Target sequence, a bacterial nucleotidyltransferase: MFKAEKQILKKIIGKLKKALGNGLIAVVAFGSRVRGDFTGESDFDVLIVVRERNADILNKIINIFQEFELKTNIPFSPIVKSMKTFEKEKAYQTGFFRNIESEGVPNNSCFHIRT

Starting binder sequence, a nanobody (VHH): EVQLVESGGGLVQAGGSLRLSCAASGFTFPILFTDWYRQAPGKQRVVVASIEGDGTTSYSNSVKGRFTISRDNAKNTVYLQMNSLKPEDTAVYYCAAQEAGPNGRGPLYWGQGTQVTVSS

Predicted complex (target, then binder):
Amino acid sequence: MFKAEKQILKKIIGKLKKALGNGLIAVVAFGSRVRGDFTGESDFDVLIVVRERNADILNKIINIFQEFELKTNIPFSPIVKSMKTFEKEKAYQTGFFRNIESEGVPNNSCFHIRT
Amino acid sequence: EVQLVESGGGLVQAGGSLRLSCAASGFTFPILFTDWYRQAPGKQRVVVASIEGDGTTSYSNSVKGRFTISRDNAKNTVYLQMNSLKPEDTAVYYCAAQEAGPNGRGPLYWGQGTQVTVSS
């Protein structure tokens, strides 16, 4: 992940915190941009863990990422999961969970991965 | 191998109803959630309804009270019942879903979309 992309993600997190407050649990960059095996056209995968996943929360998150995608030409791919859903993925040992555990870069308070 | 196929779109007069279907195939693990998105011409794609695996639903304010999302697990199909349709509901409607299993490595699976046109 390039230094400039990390700075842009920090700005996005600031907006997410303002819009979601205590409803924002974690933000984790992952995927090819974190691994370093990406092209310039590869998606910038970002996990957003929220307390409750509902349509209003989803639209707030989408609008923030679309604003920054338009300004920066970074192809963000936000993936929004509730804490309950993320805990199910941990229990199932999904490929998504294993990728987050092995390669995820947290961008706010540490977020515990527990069984 | 995983596919989501939307159907049920079409032309309808204002005040009318349509039922959209999102048929899922090729999944080997539980679906964690399914969302209905829409994108009107020249506008950004937005979420209108969501259903999680435990049956919890939510709606955007613009469709609350008019749209109902539901799931038939036997058919692996999620529905969007759209009542009291308005011209501003005109859009391409997409379903998107996330699978729980090892294949759930990446972003959401997306359908190709179905056109809904509401004439005044």

The site is largely helical, with contributions from a strand and nearby loops. Target Arg53, in a loop, forms a salt bridge with binder Asp35, hydrogen-bonds to binder Ser50 and lies against binder Phe33. The nanobody's framework covers target Ala55, Leu58, Asn59, Ile62 and Gln66, while its binding loops CDR1 and CDR2 reach target Lys84, Thr85 and Glu89. Numbering is sequential along each chain and follows no antibody scheme.

All structures and binding outcomes here are predictions, with no experimental measurements behind them. Each design is made from, and compared with, the best one so far, called the parent sequence.

## Design 1

Problem: In the binder's CDR3, what is the effect of changing glycine 106 to isoleucine?

Solution: Predicted affinity stays about level, and the parent keeps its glycine. Gly106 has no consistent partner, whereas Ile106 rests against target Phe30, Ile79 and Phe96. Any benefit from this hydrophobic contact may be offset by losing glycine's backbone freedom.

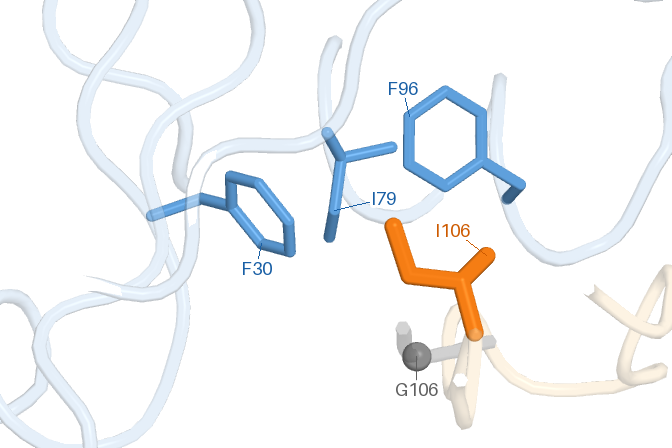
Binder glycine 106 to isoleucine, with the old residue in gray, the new in orange, and target Phe30, Ile79 and Phe96 in blue. In every panel, a dashed line is a polar contact in that particular model; only those that persist from model to model count as bonds in the text.

## Design 2

Problem: How does the binder respond to serine 58 to lysine, in CDR2?

Solution: It is predicted to bind far worse, so the substitution is dropped. Ser58 sits against target Asn54 and hydrogen-bonds to the backbone of target Ala55. With lysine, the binder cannot be placed reliably. The long, charged side chain probably does not fit where a small hydroxyl meets the target's main chain.

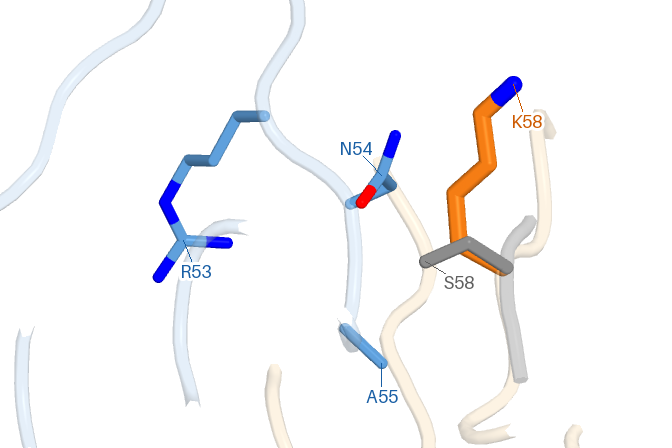
Binder serine 58 to lysine, beside target Arg53, Asn54 and Ala55.

## Design 3

Problem: What follows from changing binder serine 58 to histidine?

Solution: This design underperforms badly in silico and is set aside. Serine's contacts with target Asn54 and Ala55 give way to an uncertain binding mode. Histidine can form hydrogen bonds, but its ring is likely too bulky to reproduce serine's geometry.

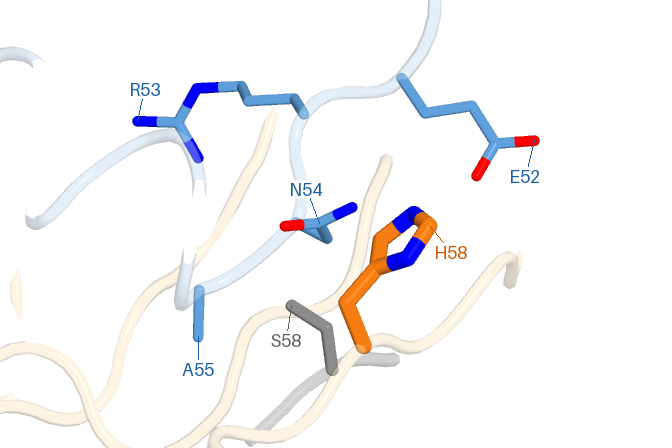
Binder serine 58 to histidine, with target Glu52, Arg53, Asn54 and Ala55.

## Design 4

Problem: Also in the binder's CDR2, how does glutamate 52 to tyrosine fare?

Solution: Predicted affinity falls steeply, and Glu52 stays. The glutamate hydrogen-bonds to target Thr85, while the tyrosine variant yields no dependable complex. Both the rigid ring and the loss of negative charge near target Arg53 could contribute.

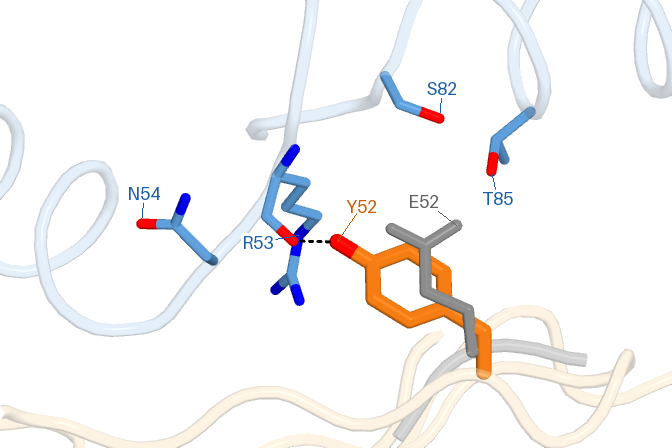
Binder glutamate 52 to tyrosine, with target Arg53, Asn54, Ser82 and Thr85.

## Design 5

Problem: What does binder serine 58 to leucine do?

Solution: The modelled interaction gets much weaker, leaving the parent unchanged. Leucine has no hydroxyl to offer the backbone of target Ala55, and no convincing arrangement of the two proteins emerges. Hydrophobic bulk appears to be a poor exchange for that hydrogen bond.

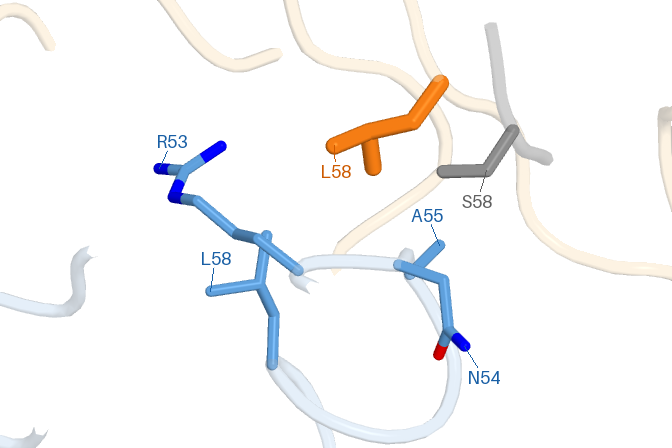
Binder serine 58 to leucine, near target Arg53, Asn54, Ala55 and Leu58.

## Design 6

Problem: In the binder's CDR3, what comes of arginine 105 to leucine?

Solution: Predicted affinity rises, and this design becomes the parent sequence. Arg105 only grazes target Phe30 and Phe96, whereas Leu105 settles against both and against target Ile79. A nonpolar side chain plausibly suits this patch better than a charged one. Binder Ile106 reaches the same residues in Design 1 without a gain, so the position supplying the contact, or the residue it replaces, seems to matter.

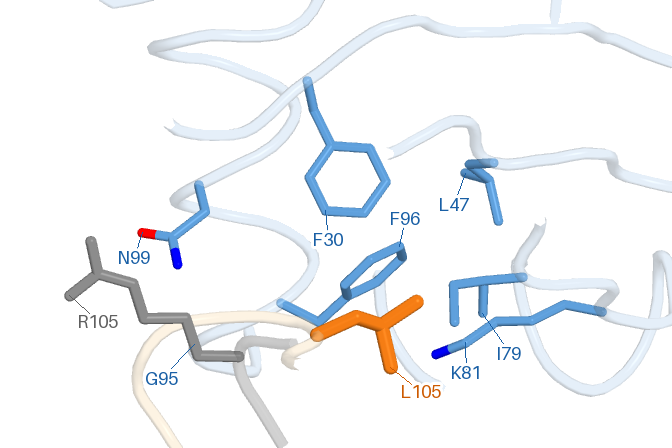
Binder arginine 105 to leucine, among target residues including Phe30, Ile79 and Phe96.

## Design 7

Problem: With Leu105 in the binder, how does serine 58 to lysine fare?

Solution: It underperforms the new parent by a wide margin in silico and is discarded. Ser58 still engages target Asn54 and Ala55 in the parent, and lysine again leaves the binder's position unresolved. The added CDR3 packing apparently cannot compensate.

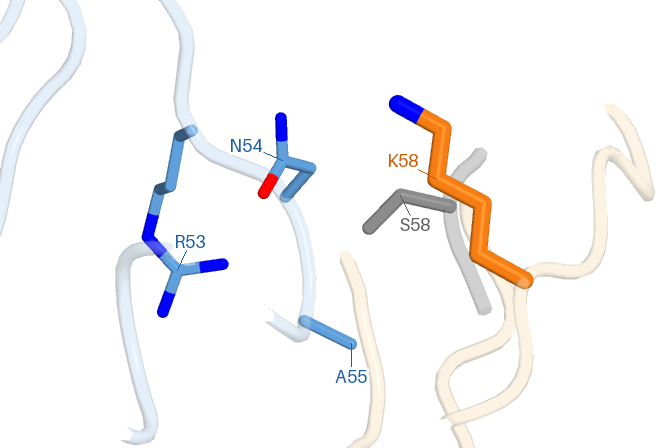
Binder serine 58 to lysine, shown with target Arg53, Asn54 and Ala55.

## Design 8

Problem: What is the effect of aspartate 35 to valine, in the binder's CDR1?

Solution: The variant is predicted to bind much worse, so Asp35 remains. Aspartate forms a salt bridge with target Arg53, which uncharged valine cannot do, and the variant has no trustworthy placement. This suggests that the charge pair anchors the interface.

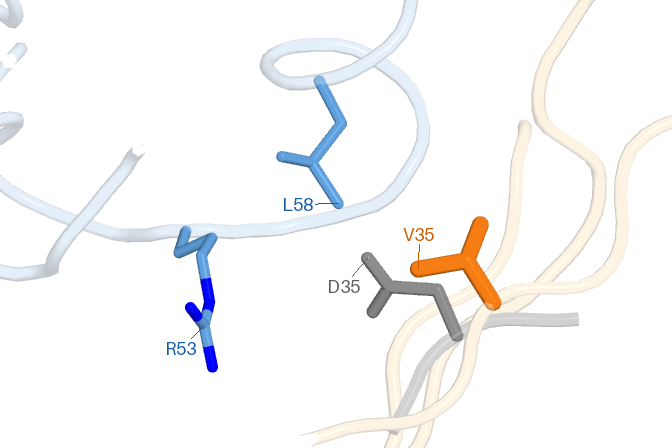
Binder aspartate 35 to valine, with target Arg53 and Leu58.

## Design 9

Problem: How does asparagine 103 to isoleucine, in the binder's CDR3, compare with the parent?

Solution: The two perform about equally in silico, and the substitution is not kept. Asn103 has a backbone hydrogen bond with target Asn99, while Ile103 makes no lasting contact. That bond therefore seems to contribute little.

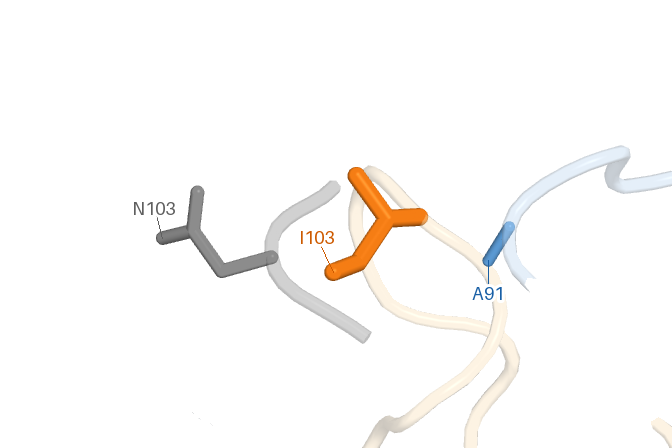
Binder asparagine 103 to isoleucine, near target Ala91, with the old binder superimposed on the new pose.

## Design 10

Problem: What happens on changing binder serine 58 to valine?

Solution: Predicted affinity falls sharply, and serine is retained. Where Ser58 meets target Asn54 and Ala55, valine gives no well-defined complex. Lysine, histidine, leucine and valine are all larger than serine and all lack its hydroxyl, so these designs cannot separate crowding from loss of the hydrogen bond.

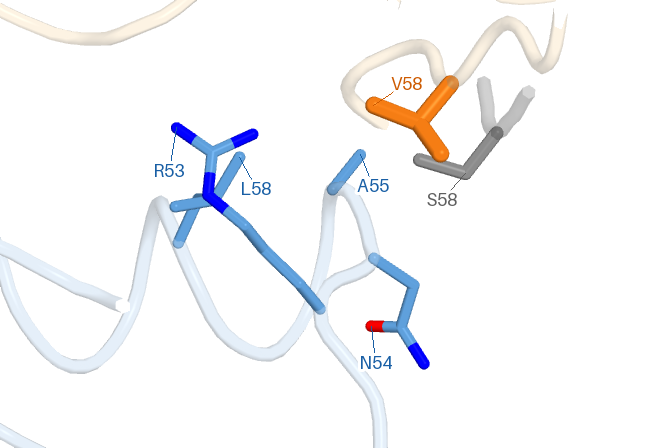
Binder serine 58 to valine, beside target Arg53, Asn54, Ala55 and Leu58.

## Design 11

Problem: In the binder carrying Leu105, what does glutamate 52 to tyrosine do?

Solution: The modelled interaction gets far weaker, and the parent stands. Here Glu52 lies against target Arg53 as well as hydrogen-bonding to target Thr85. Tyrosine again makes the binding mode uncertain, consistent with a preference for a flexible, acidic side chain beside the arginine.

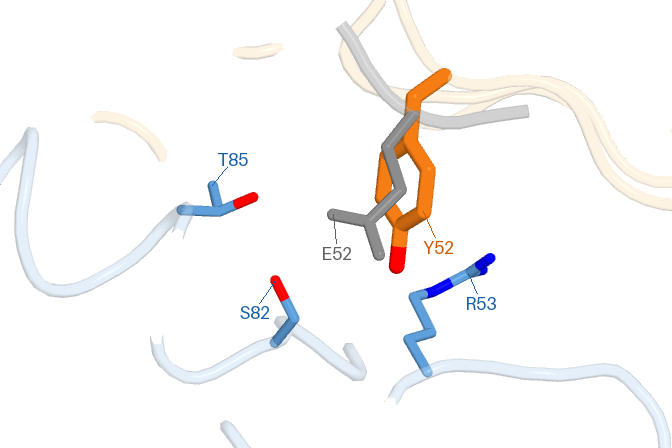
Binder glutamate 52 to tyrosine, near target Arg53, Ser82 and Thr85.

## Design 12

Problem: In the binder's CDR1, what follows from phenylalanine 29 to glycine?

Solution: The design outperforms the parent in silico, and Gly29 is carried forward. Neither residue touches the target consistently, so direct contacts do not explain the gain. Nearby, binder Leu32 regains the contact with target Thr85 seen in the starting design, perhaps because glycine lets the loop settle differently.

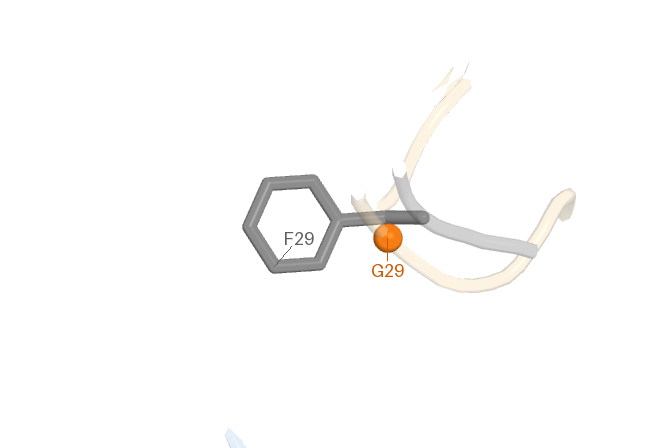
Binder phenylalanine 29 to glycine, with no target residue close enough to be drawn.

## Design 13

Problem: How does the binder respond to glycine 104 to isoleucine, in CDR3?

Solution: It is predicted to bind better, and Ile104 joins the parent sequence. Isoleucine keeps glycine's backbone hydrogen bond to target Lys81 and adds packing against target Phe86, Glu89, Phe96 and Phe97. Covering this largely aromatic surface is a likely source of the gain. Elsewhere, binder Arg45 acquires a backbone hydrogen bond to target Gln66, and binder Glu52 a salt bridge with target Arg53, which may also help.

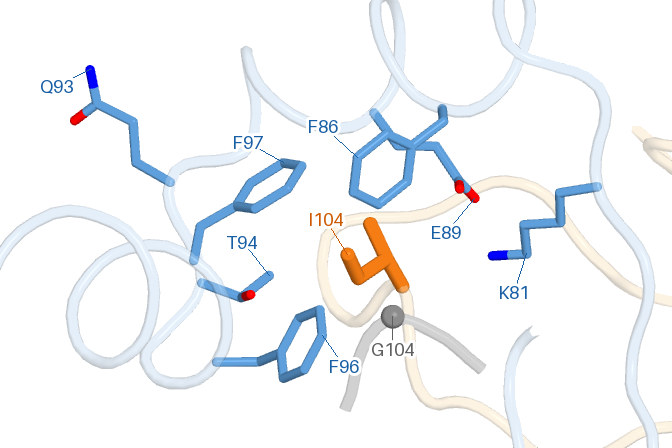
Binder glycine 104 to isoleucine, among target residues including Lys81, Phe86, Glu89, Phe96 and Phe97.

## Design 14

Problem: What comes of glycine 101 to serine, in the binder's CDR3?

Solution: Predicted affinity is essentially unchanged, so Gly101 stays. Neither residue holds a stable contact with the target in this comparison, and the added hydroxyl seems to find no partner.

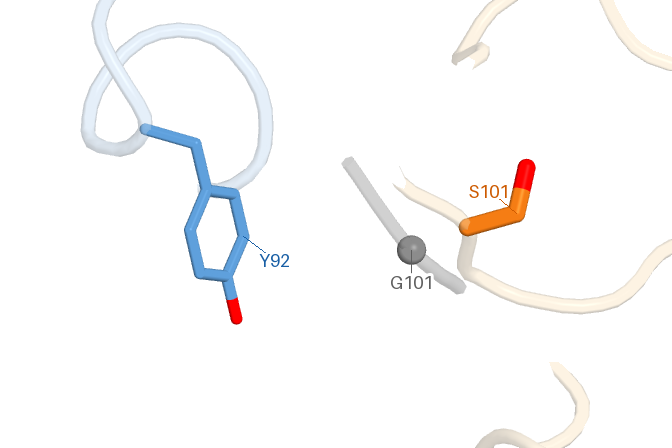
Binder glycine 101 to serine, near target Tyr92.

## Design 15

Problem: In the binder's CDR1, how does aspartate 35 to proline fare?

Solution: It underperforms heavily in silico and is dropped. The salt bridge with target Arg53 disappears, and Pro35 makes no sustained contact in its place. Binder Ser50 also loses its hydrogen bond to that arginine, binder Leu32 its contact with target Thr85, and binder Arg45 its bond to target Gln66. A new hydrogen bond from binder Gln98 to target Lys81 does not compensate. As with valine, the missing charge is the simplest explanation, though proline may also distort the backbone.

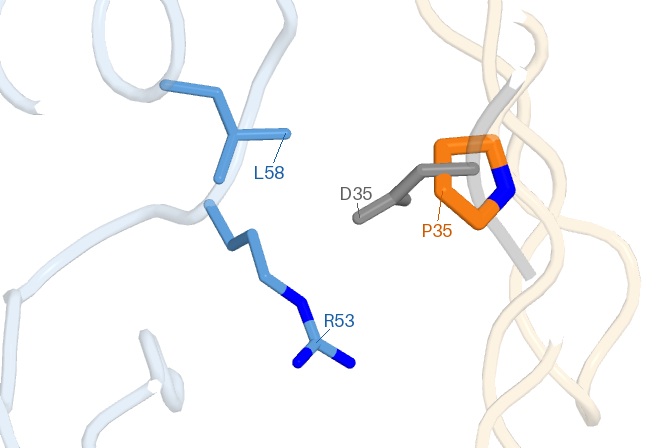
Binder aspartate 35 to proline, with target Arg53 and Leu58.

## Design 16

Problem: What is the effect of glutamine 98 to asparagine, in the binder's CDR3?

Solution: The modelled interaction gets stronger, and Asn98 is kept. The side chain is one carbon shorter, and both versions only brush target Ile79 and Lys81. Binder Glu52 loses its salt bridge with target Arg53, and binder Leu105 its contact with target Phe96. The contacts do not account for this improvement.

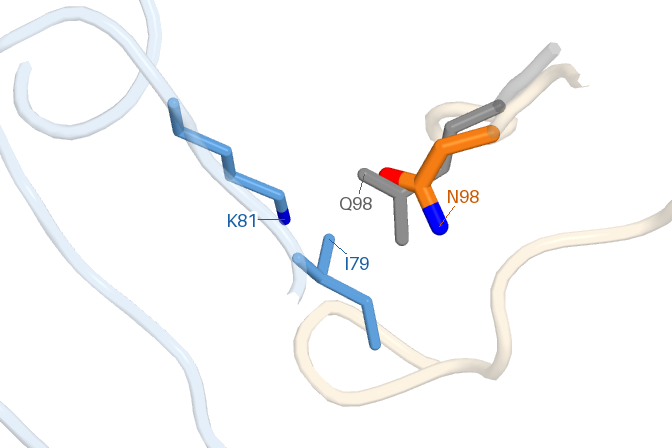
Binder glutamine 98 to asparagine, beside target Ile79 and Lys81.

## The resulting binder

Design 16 is the best overall, combining Gly29, Asn98, Ile104 and Leu105. It is predicted to bind far better than the starting nanobody, and its interface is modelled with confidence.

Its sequence: EVQLVESGGGLVQAGGSLRLSCAASGFTGPILFTDWYRQAPGKQRVVVASIEGDGTTSYSNSVKGRFTISRDNAKNTVYLQMNSLKPEDTAVYYCAANEAGPNILGPLYWGQGTQVTVSS

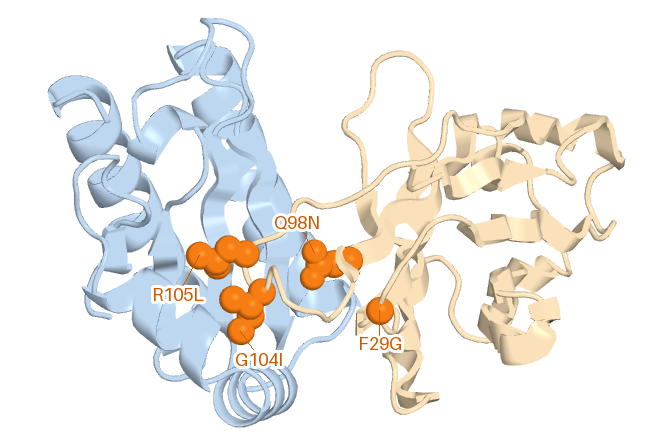
The whole final complex, with the target in pale blue, the binder in pale orange and the side chains that differ from the start as orange spheres.

## What this target wants

The predictions favor a polar core around target Arg53: an acidic side chain at binder position 35, supported by Ser50, Phe33 and Glu52. Next to it, they favor a small hydroxyl-bearing residue at binder position 58, where serine reaches the backbone of target Ala55.

In CDR3, they favor aliphatic side chains at positions 104 and 105. In the final model, Ile104 lies against target Phe86 and Glu89 while keeping its backbone bond to target Lys81, and Leu105 meets target Phe30. Isoleucine at binder position 103 or 106 brings no clear gain, so hydrophobicity appears useful only where well placed. Binder Gly29 and Asn98 are also preferred, possibly through indirect effects on loop shape.

Binder Tyr37, Gln44, Arg45 and Val47 cover the helical stretch from target Ala55 to Gln66. Binder Asp54 pairs with target Lys84, and binder Leu32 rests on target Thr85 and Glu89. None of these positions is varied, so their importance is inferred from contacts alone.

The predictions argue against replacing binder Ser58 with larger residues, removing the charge of Asp35, or putting tyrosine in place of Glu52. Each carries a large predicted cost, even with improved packing in CDR3.